Designing a minibinder against a ferric uptake regulation protein

The target is the ferric uptake regulation protein from Bacteroidota.

Target sequence: MTPNTFALIKATLNEYLAKKGLRRTEERYAILKEIYSREDHFEAEELYLAMKVKNFIVSRATVYNTLDLLVDCDLVIKHQFGNKISSRYEKAFERRQHDHLVCTDCQRVSEFCDPRLMNIQKMVGELMEADIHHHSLTFYASCLKKNCEHRKNAPETSSESNRKSN

Starting binder sequence: GESEEQKRRIRELKRKFAEEMKRELEREFKKLGIKALVYGVPEEDRLSPQVGVIYEGATEEQLKKAHEIYIIVYLRYFIRFLKELRKIE

Here is the predicted structure of the unmutated complex.
Amino acid sequence: MTPNTFALIKATLNEYLAKKGLRRTEERYAILKEIYSREDHFEAEELYLAMKVKNFIVSRATVYNTLDLLVDCDLVIKHQFGNKISSRYEKAFERRQHDHLVCTDCQRVSEFCDPRLMNIQKMVGELMEADIHHHSLTFYASCLKKNCEHRKNAPETSSESNRKSN
Amino acid sequence: GESEEQKRRIRELKRKFAEEMKRELEREFKKLGIKALVYGVPEEDRLSPQVGVIYEGATEEQLKKAHEIYIIVYLRYFIRFLKELRKIE
Repeated sequence: MTPNTFALIKATLNEYLAKKGLRRTEERYAILKEIYSREDHFEAEELYLAMKVKNFIVSRATVYNTLDLLVDCDLVIKHQFGNKISSRYEKAFERRQHDHLVCTDCQRVSEFCDPRLMNIQKMVGELMEADIHHHSLTFYASCLKKNCEHRKNAPETSSESNRKSN
Repeated sequence: GESEEQKRRIRELKRKFAEEMKRELEREFKKLGIKALVYGVPEEDRLSPQVGVIYEGATEEQLKKAHEIYIIVYLRYFIRFLKELRKIE
């Protein structure tokens, strides 16, 4: 996380605090900084203990309330599994996730990112009581573009059921 | 009703901000030679305006830079969205 990026994350929190009529506190900034220094999914108690080890004196209540606040402003993702499994948290800007579209006609691979796929991943993990670490999705598709150079100049207009364009 | 009107205004504001994010991201990616299509995503479960991105022929180095730019643009527009949202609510 670059210093410029973390400054924007703090500014986002500050704007949300202003919207809610809440005070800016050093404890909230310290908790935010600790979360964004991590690369894992963690429980609230794990966060509290990690901060205590680093000599940040914050109450459990402050840690738990700040996590809820950060979830509300989209800076933290909360995963809820059920009554017997503790919730887990992660920074919202954690991993670059991208998926693939493979054109079977021209062999080109395109990368894409759509935030709705993370929602599906989160939902499946919550329903199955699983801490999902990663997904991989690949679409395989025919090319509809005319003049696709990767088709080696072999236009197709035959009776095959495949949709092909030139 | 009044609450229903607020919901409509918020959805429209999110759509407007997603469109502005799209244009800024496409401009930034073009500067870096990154071919990409950016599009607005209707998402009611997130407070912030959302976009998706499709990259065409990007290298791994280009994808890393694009992700950094995406985060910066996302957060700048989210801050502006929060300021406008405060005026509605």

All structures and outcomes here are computed predictions, with no experiment behind them.

The first mutant changes I to V at binder position 72 and scores level with the starting design. Either side chain reaches from the binder's second helix to the target's L8, so the extra methyl group of isoleucine appears dispensable. I72 stays.

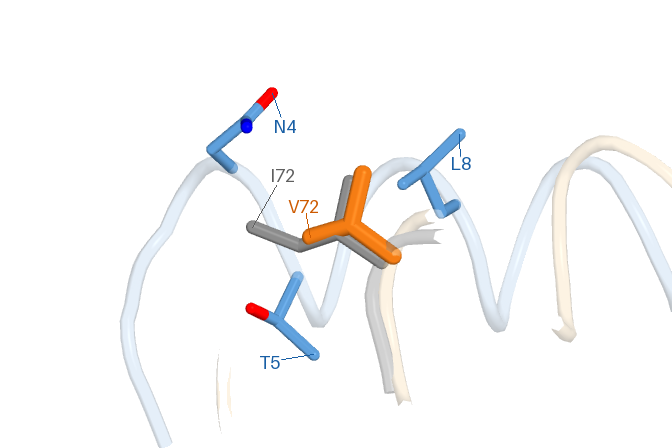
I to V at position 72 near target N4, T5 and L8, with the old side chain gray, the new one orange and target residues blue. The close-ups each come from a single predicted structure, whose polar contacts are dashed; the text follows the consensus of the predictions, so the two can differ.

With L to K at position 47, the binder is predicted to bind worse. This loop leucine rests against the target's Y16. Lysine gives that up for a salt bridge to target D72, and the neighboring binder residue S48 loses a backbone hydrogen bond to target D74. The ion pair seems not to repay these losses.

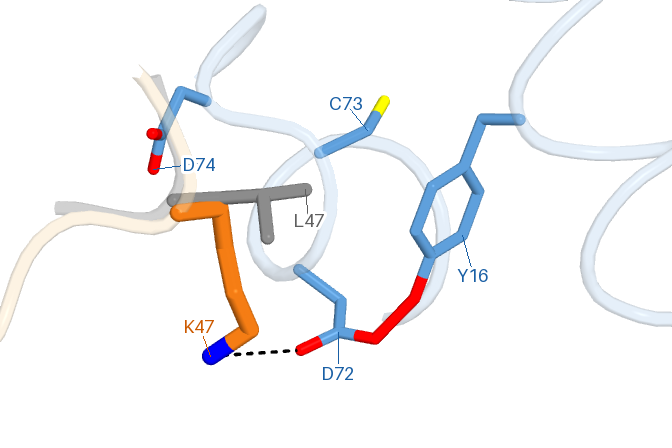
L to K at position 47, with target Y16, D72, C73 and D74.

Changing I to L at position 79 makes no appreciable difference to the prediction and is not kept. The helix side chain still touches target A11 while trading T12 for E15, suggesting that either branching pattern fits.

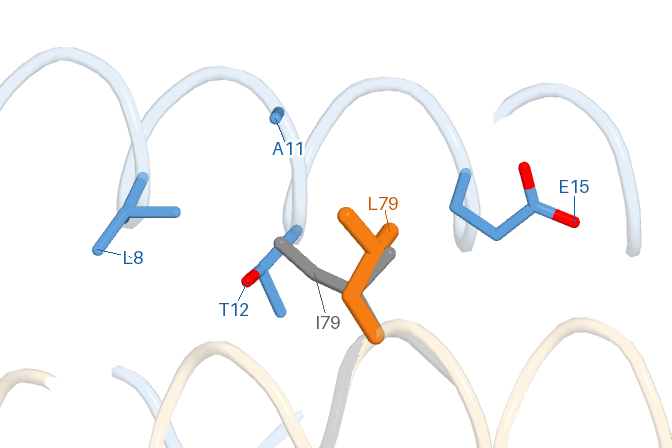
I to L at position 79, with target A11, T12 and E15.

A mutant combining V to I at position 51 with E to Q at position 56 comes out behind in the prediction. Position 51, in the second strand, only grazes target P115 either way, while loop position 56 exchanges a faint contact with target K145 for one with S110. Binder H67 even gains a hydrogen bond to the backbone of target R95. The contacts do not explain the loss.

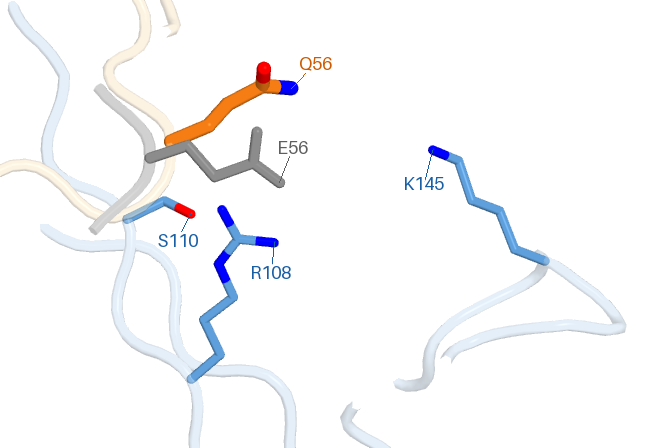
E to Q at position 56, with target R108, S110 and K145.

The mutation L to K at position 82 brings a large predicted loss. Leucine in the second helix lies against target E15 and Y16, whereas lysine pairs with target D74. Binder L47 loses its hold on Y16 and D74, and binder E43 its hydrogen bond to target N119. The new charge probably unsettles the patch that helix and loop share around Y16.

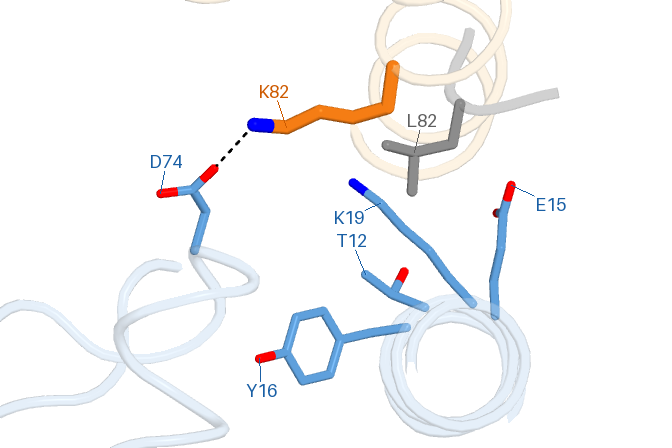
L to K at position 82, with target E15, Y16 and D74.

A mutant with G to F at position 52 scores far below the starting design. This strand glycine sits at the edge of contact with target C113, D114 and P115. Phenylalanine finds no lasting partner, while binder Y39 parts from D114 and binder V41 from P115. The ring likely needs more room than the original fit allows.

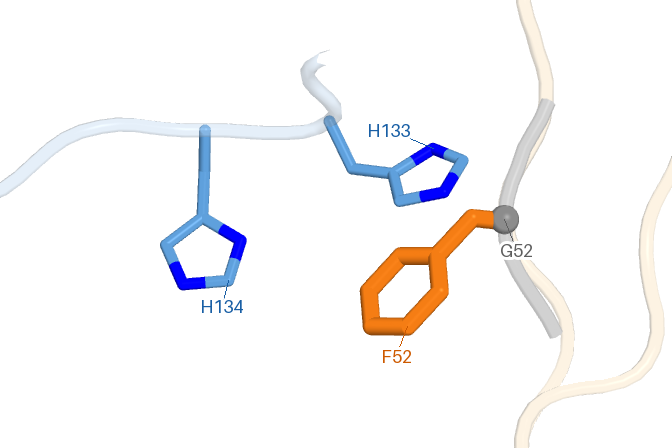
G to F at position 52, with target H133 and H134 and the old binder overlaid on the new pose.

Together, E to T at position 43 and L to H at position 82 give a predicted loss. The loop's hydrogen bond to target N119 disappears, as does the helix contact with target E15 and Y16, and neither new residue engages the target consistently. Binder L47 and S48 also lose backbone hydrogen bonds to target D74. The pattern recalls lysine at 82, though the blame cannot be divided between the mutations.

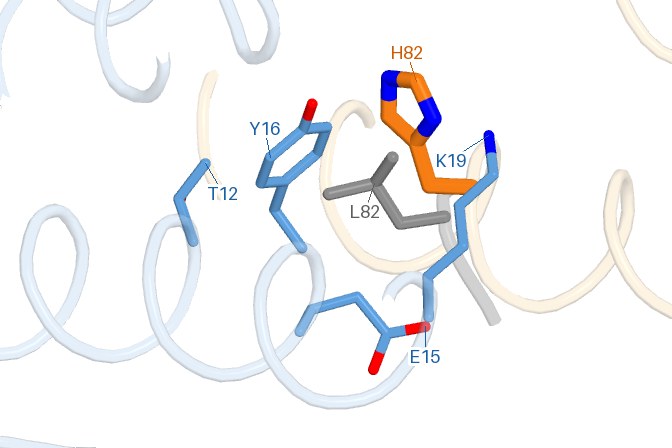
L to H at position 82, with target T12, E15, Y16 and K19.

With K to D at position 64, the mutant comes out ahead in the prediction and becomes the best design so far. Lysine in the second helix hardly reaches the target's R96, which shares its positive charge. Aspartate forms a salt bridge with that arginine alongside binder E60, and binder L63 now touches it too. Charge complementarity, gained without sacrificing a hydrophobic contact, is the likely reason.

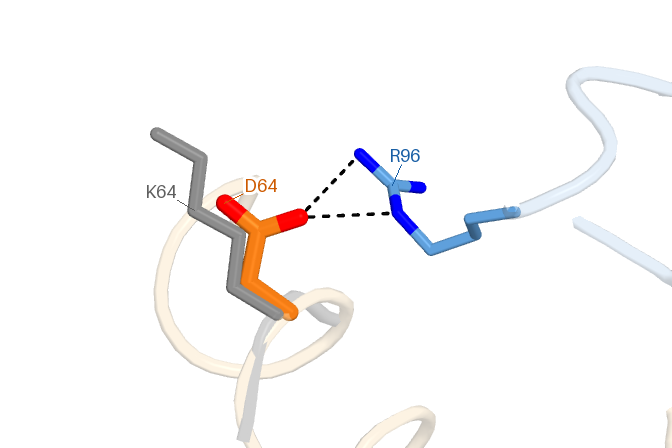
K to D at position 64, with target R96.

On this new background, G to T at position 52 is predicted to bind worse. Threonine hydrogen-bonds to target D114, but binder Y39 loses its own bond to that aspartate, and binder V41 leaves target P115. As with phenylalanine, a side chain here appears to displace more useful contacts.

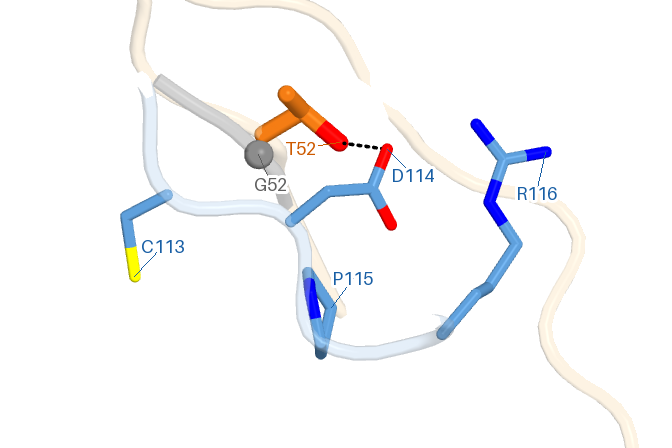
G to T at position 52, with target C113, D114, P115 and R116.

Pairing G to W at position 52 with F to P at position 78 leaves the mutant far behind in the prediction. No reliable binding arrangement emerges, so its contacts cannot be read. Tryptophan may crowd the strand, while proline removes the ring that lay against target T12, C73 and D74 and may kink the helix. Either could suffice.

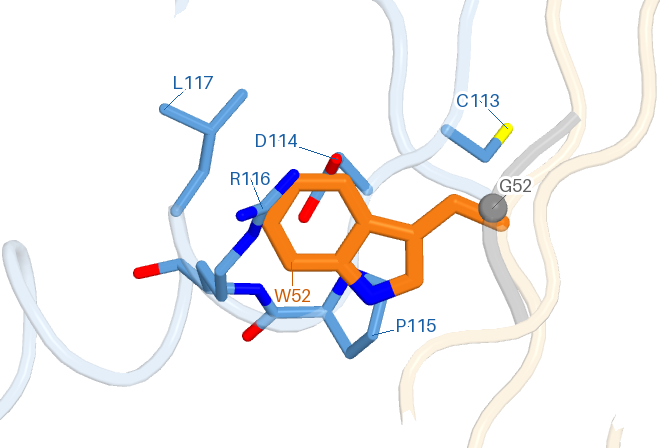
G to W at position 52, with the mutant overlaid on the earlier design's pose beside target C113 to L117.

The combination of E to L at position 43 and V to I at position 53 scores above the best design so far, and both mutations are carried forward with D64. Leucine trades the hydrogen bond to target N119 for contact with P115 and R116. Isoleucine keeps the strand's backbone hydrogen bond to target C113 and also nestles against that residue. Covering more nonpolar surface plausibly helps, but neither mutation is tested alone.

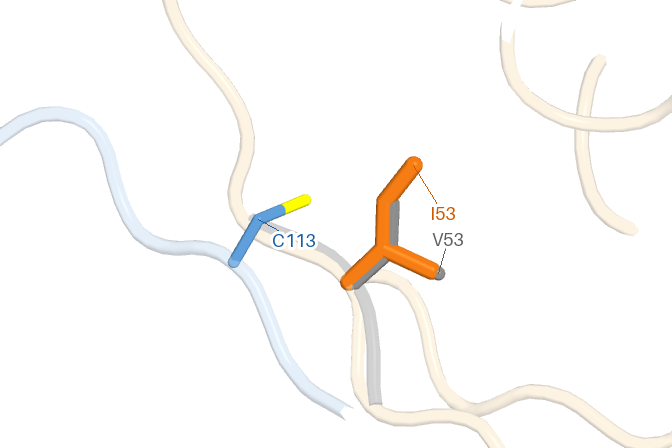
V to I at position 53, with target C113.

Introducing E to L at position 2 and F to Y at position 78 leaves the prediction essentially unchanged, and neither is kept. Loop position 2 has no stable contact with the target in either form. Tyrosine preserves the ring's contacts and adds a hydrogen bond to the backbone of target C73, while binder L47 loses touch with C73.

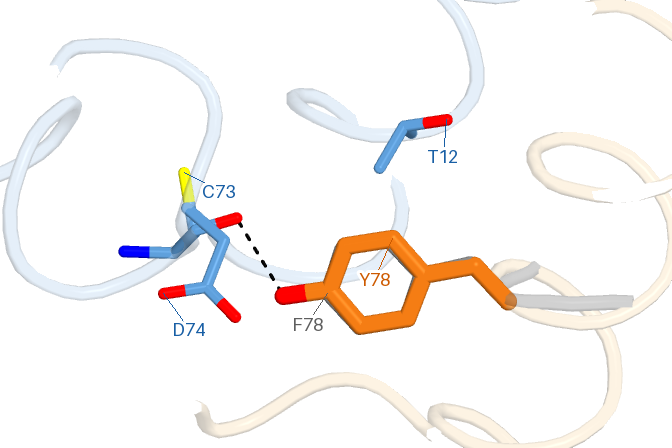
F to Y at position 78, with target T12, C73 and D74.

A mutant carrying V to Y at position 41 and L to K at position 47 is predicted to bind far worse. Tyrosine meets target P115 and R116 as valine did, but binder L43 loses both, perhaps crowded out. Lysine abandons target Y16 and C73 for a salt bridge to D74, and binder S48 loses its backbone hydrogen bond there. Lysine alone is unfavorable in the starting design, so it probably contributes.

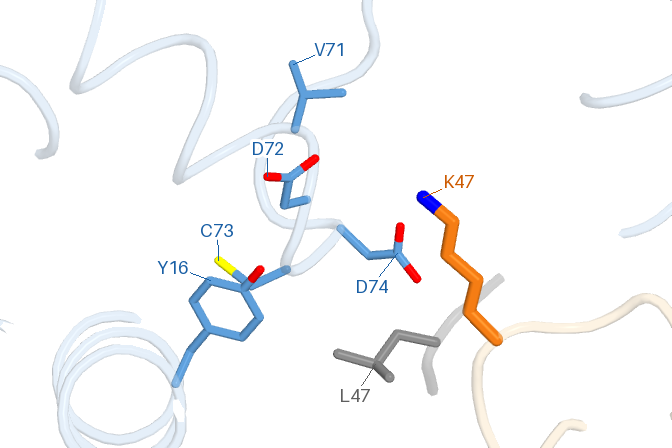
L to K at position 47, with target Y16 and V71 to D74.

The mutation K to R at position 83 is neutral in the prediction, so K83 stays. Both helix residues lie against target E15, and arginine adds a salt bridge. Competition from water may leave that ion pair worth little.

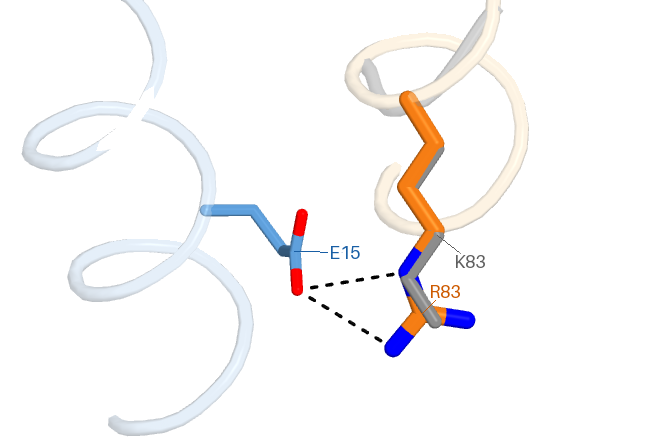
K to R at position 83, with target E15.

Changing I to W at position 53 scores on a par with the best design so far, which retains isoleucine. The backbone hydrogen bond and the packing with target C113 both survive. Unlike position 52, this site seems to have room for bulk, consistent with adjacent strand residues facing opposite ways.

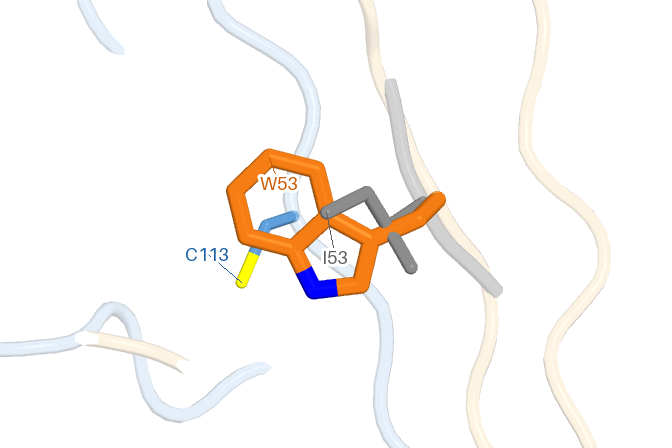
I to W at position 53, with target C113.

On its own, F to Y at position 78 gives neither a predicted gain nor a loss, and F78 remains. Again the hydrogen bond to the backbone of target C73 appears as binder L47's contact with C73 vanishes. The effects may cancel.

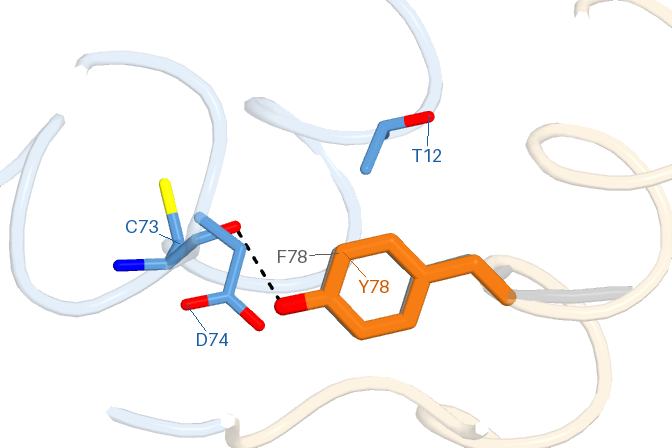
F to Y at position 78 alone, with target T12, C73 and D74.

With L to Y at position 63, the mutant scores below the best design so far. Leucine in the second helix fits among target R96, H98 and E111. Tyrosine loses H98, although binder H67 gains a hydrogen bond to the backbone of target R95. The long, flat ring probably suits this spot less well than a compact branched chain.

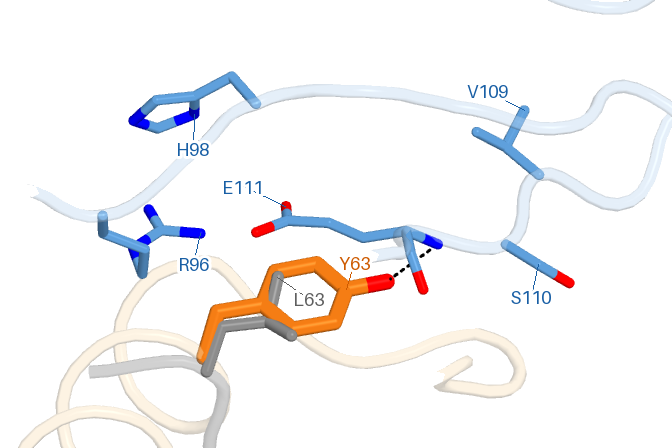
L to Y at position 63, with target R96, H98 and E111.

The best design overall carries E to L at position 43, V to I at position 53 and K to D at position 64. It is predicted to bind far better than the starting design, with a confidently modelled interface.

Final binder sequence: GESEEQKRRIRELKRKFAEEMKRELEREFKKLGIKALVYGVPLEDRLSPQVGIIYEGATEEQLDKAHEIYIIVYLRYFIRFLKELRKIE

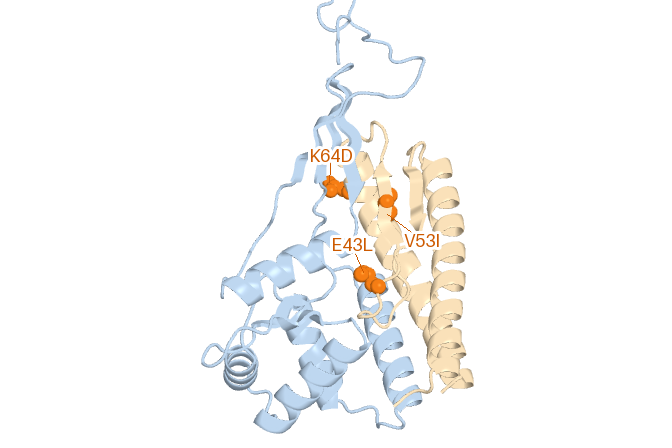
The final complex, with the target pale blue, the binder pale orange and side chains that differ from the start as orange spheres.

The predictions favor a binder whose second strand pairs with the target's E111 and C113 through the backbones of positions 55 and 53. Isoleucine or tryptophan serves at 53, while glycine at 52 appears to leave room for binder Y39 to reach target D114. Aliphatic side chains at 41 and 43 cover target P115 and R116.

Along the second helix, the favored design sets hydrophobic residues at 72, 75, 78 and 79 against the surface around target L8, T12 and F93, with conservative swaps tolerated at 72, 78 and 79. Leucines at 47 and 82 meet target Y16, helping, it seems, to preserve the loop's backbone hydrogen bonds to target D74. Around target R96, the predictions favor acidic residues at 60 and 64 with leucine at 63.

They disfavor added bulk at 52, tyrosine at 63 and lysine at 47 or 82. A new salt bridge or hydrogen bond brings no predicted gain here when it costs neighboring residues their contacts.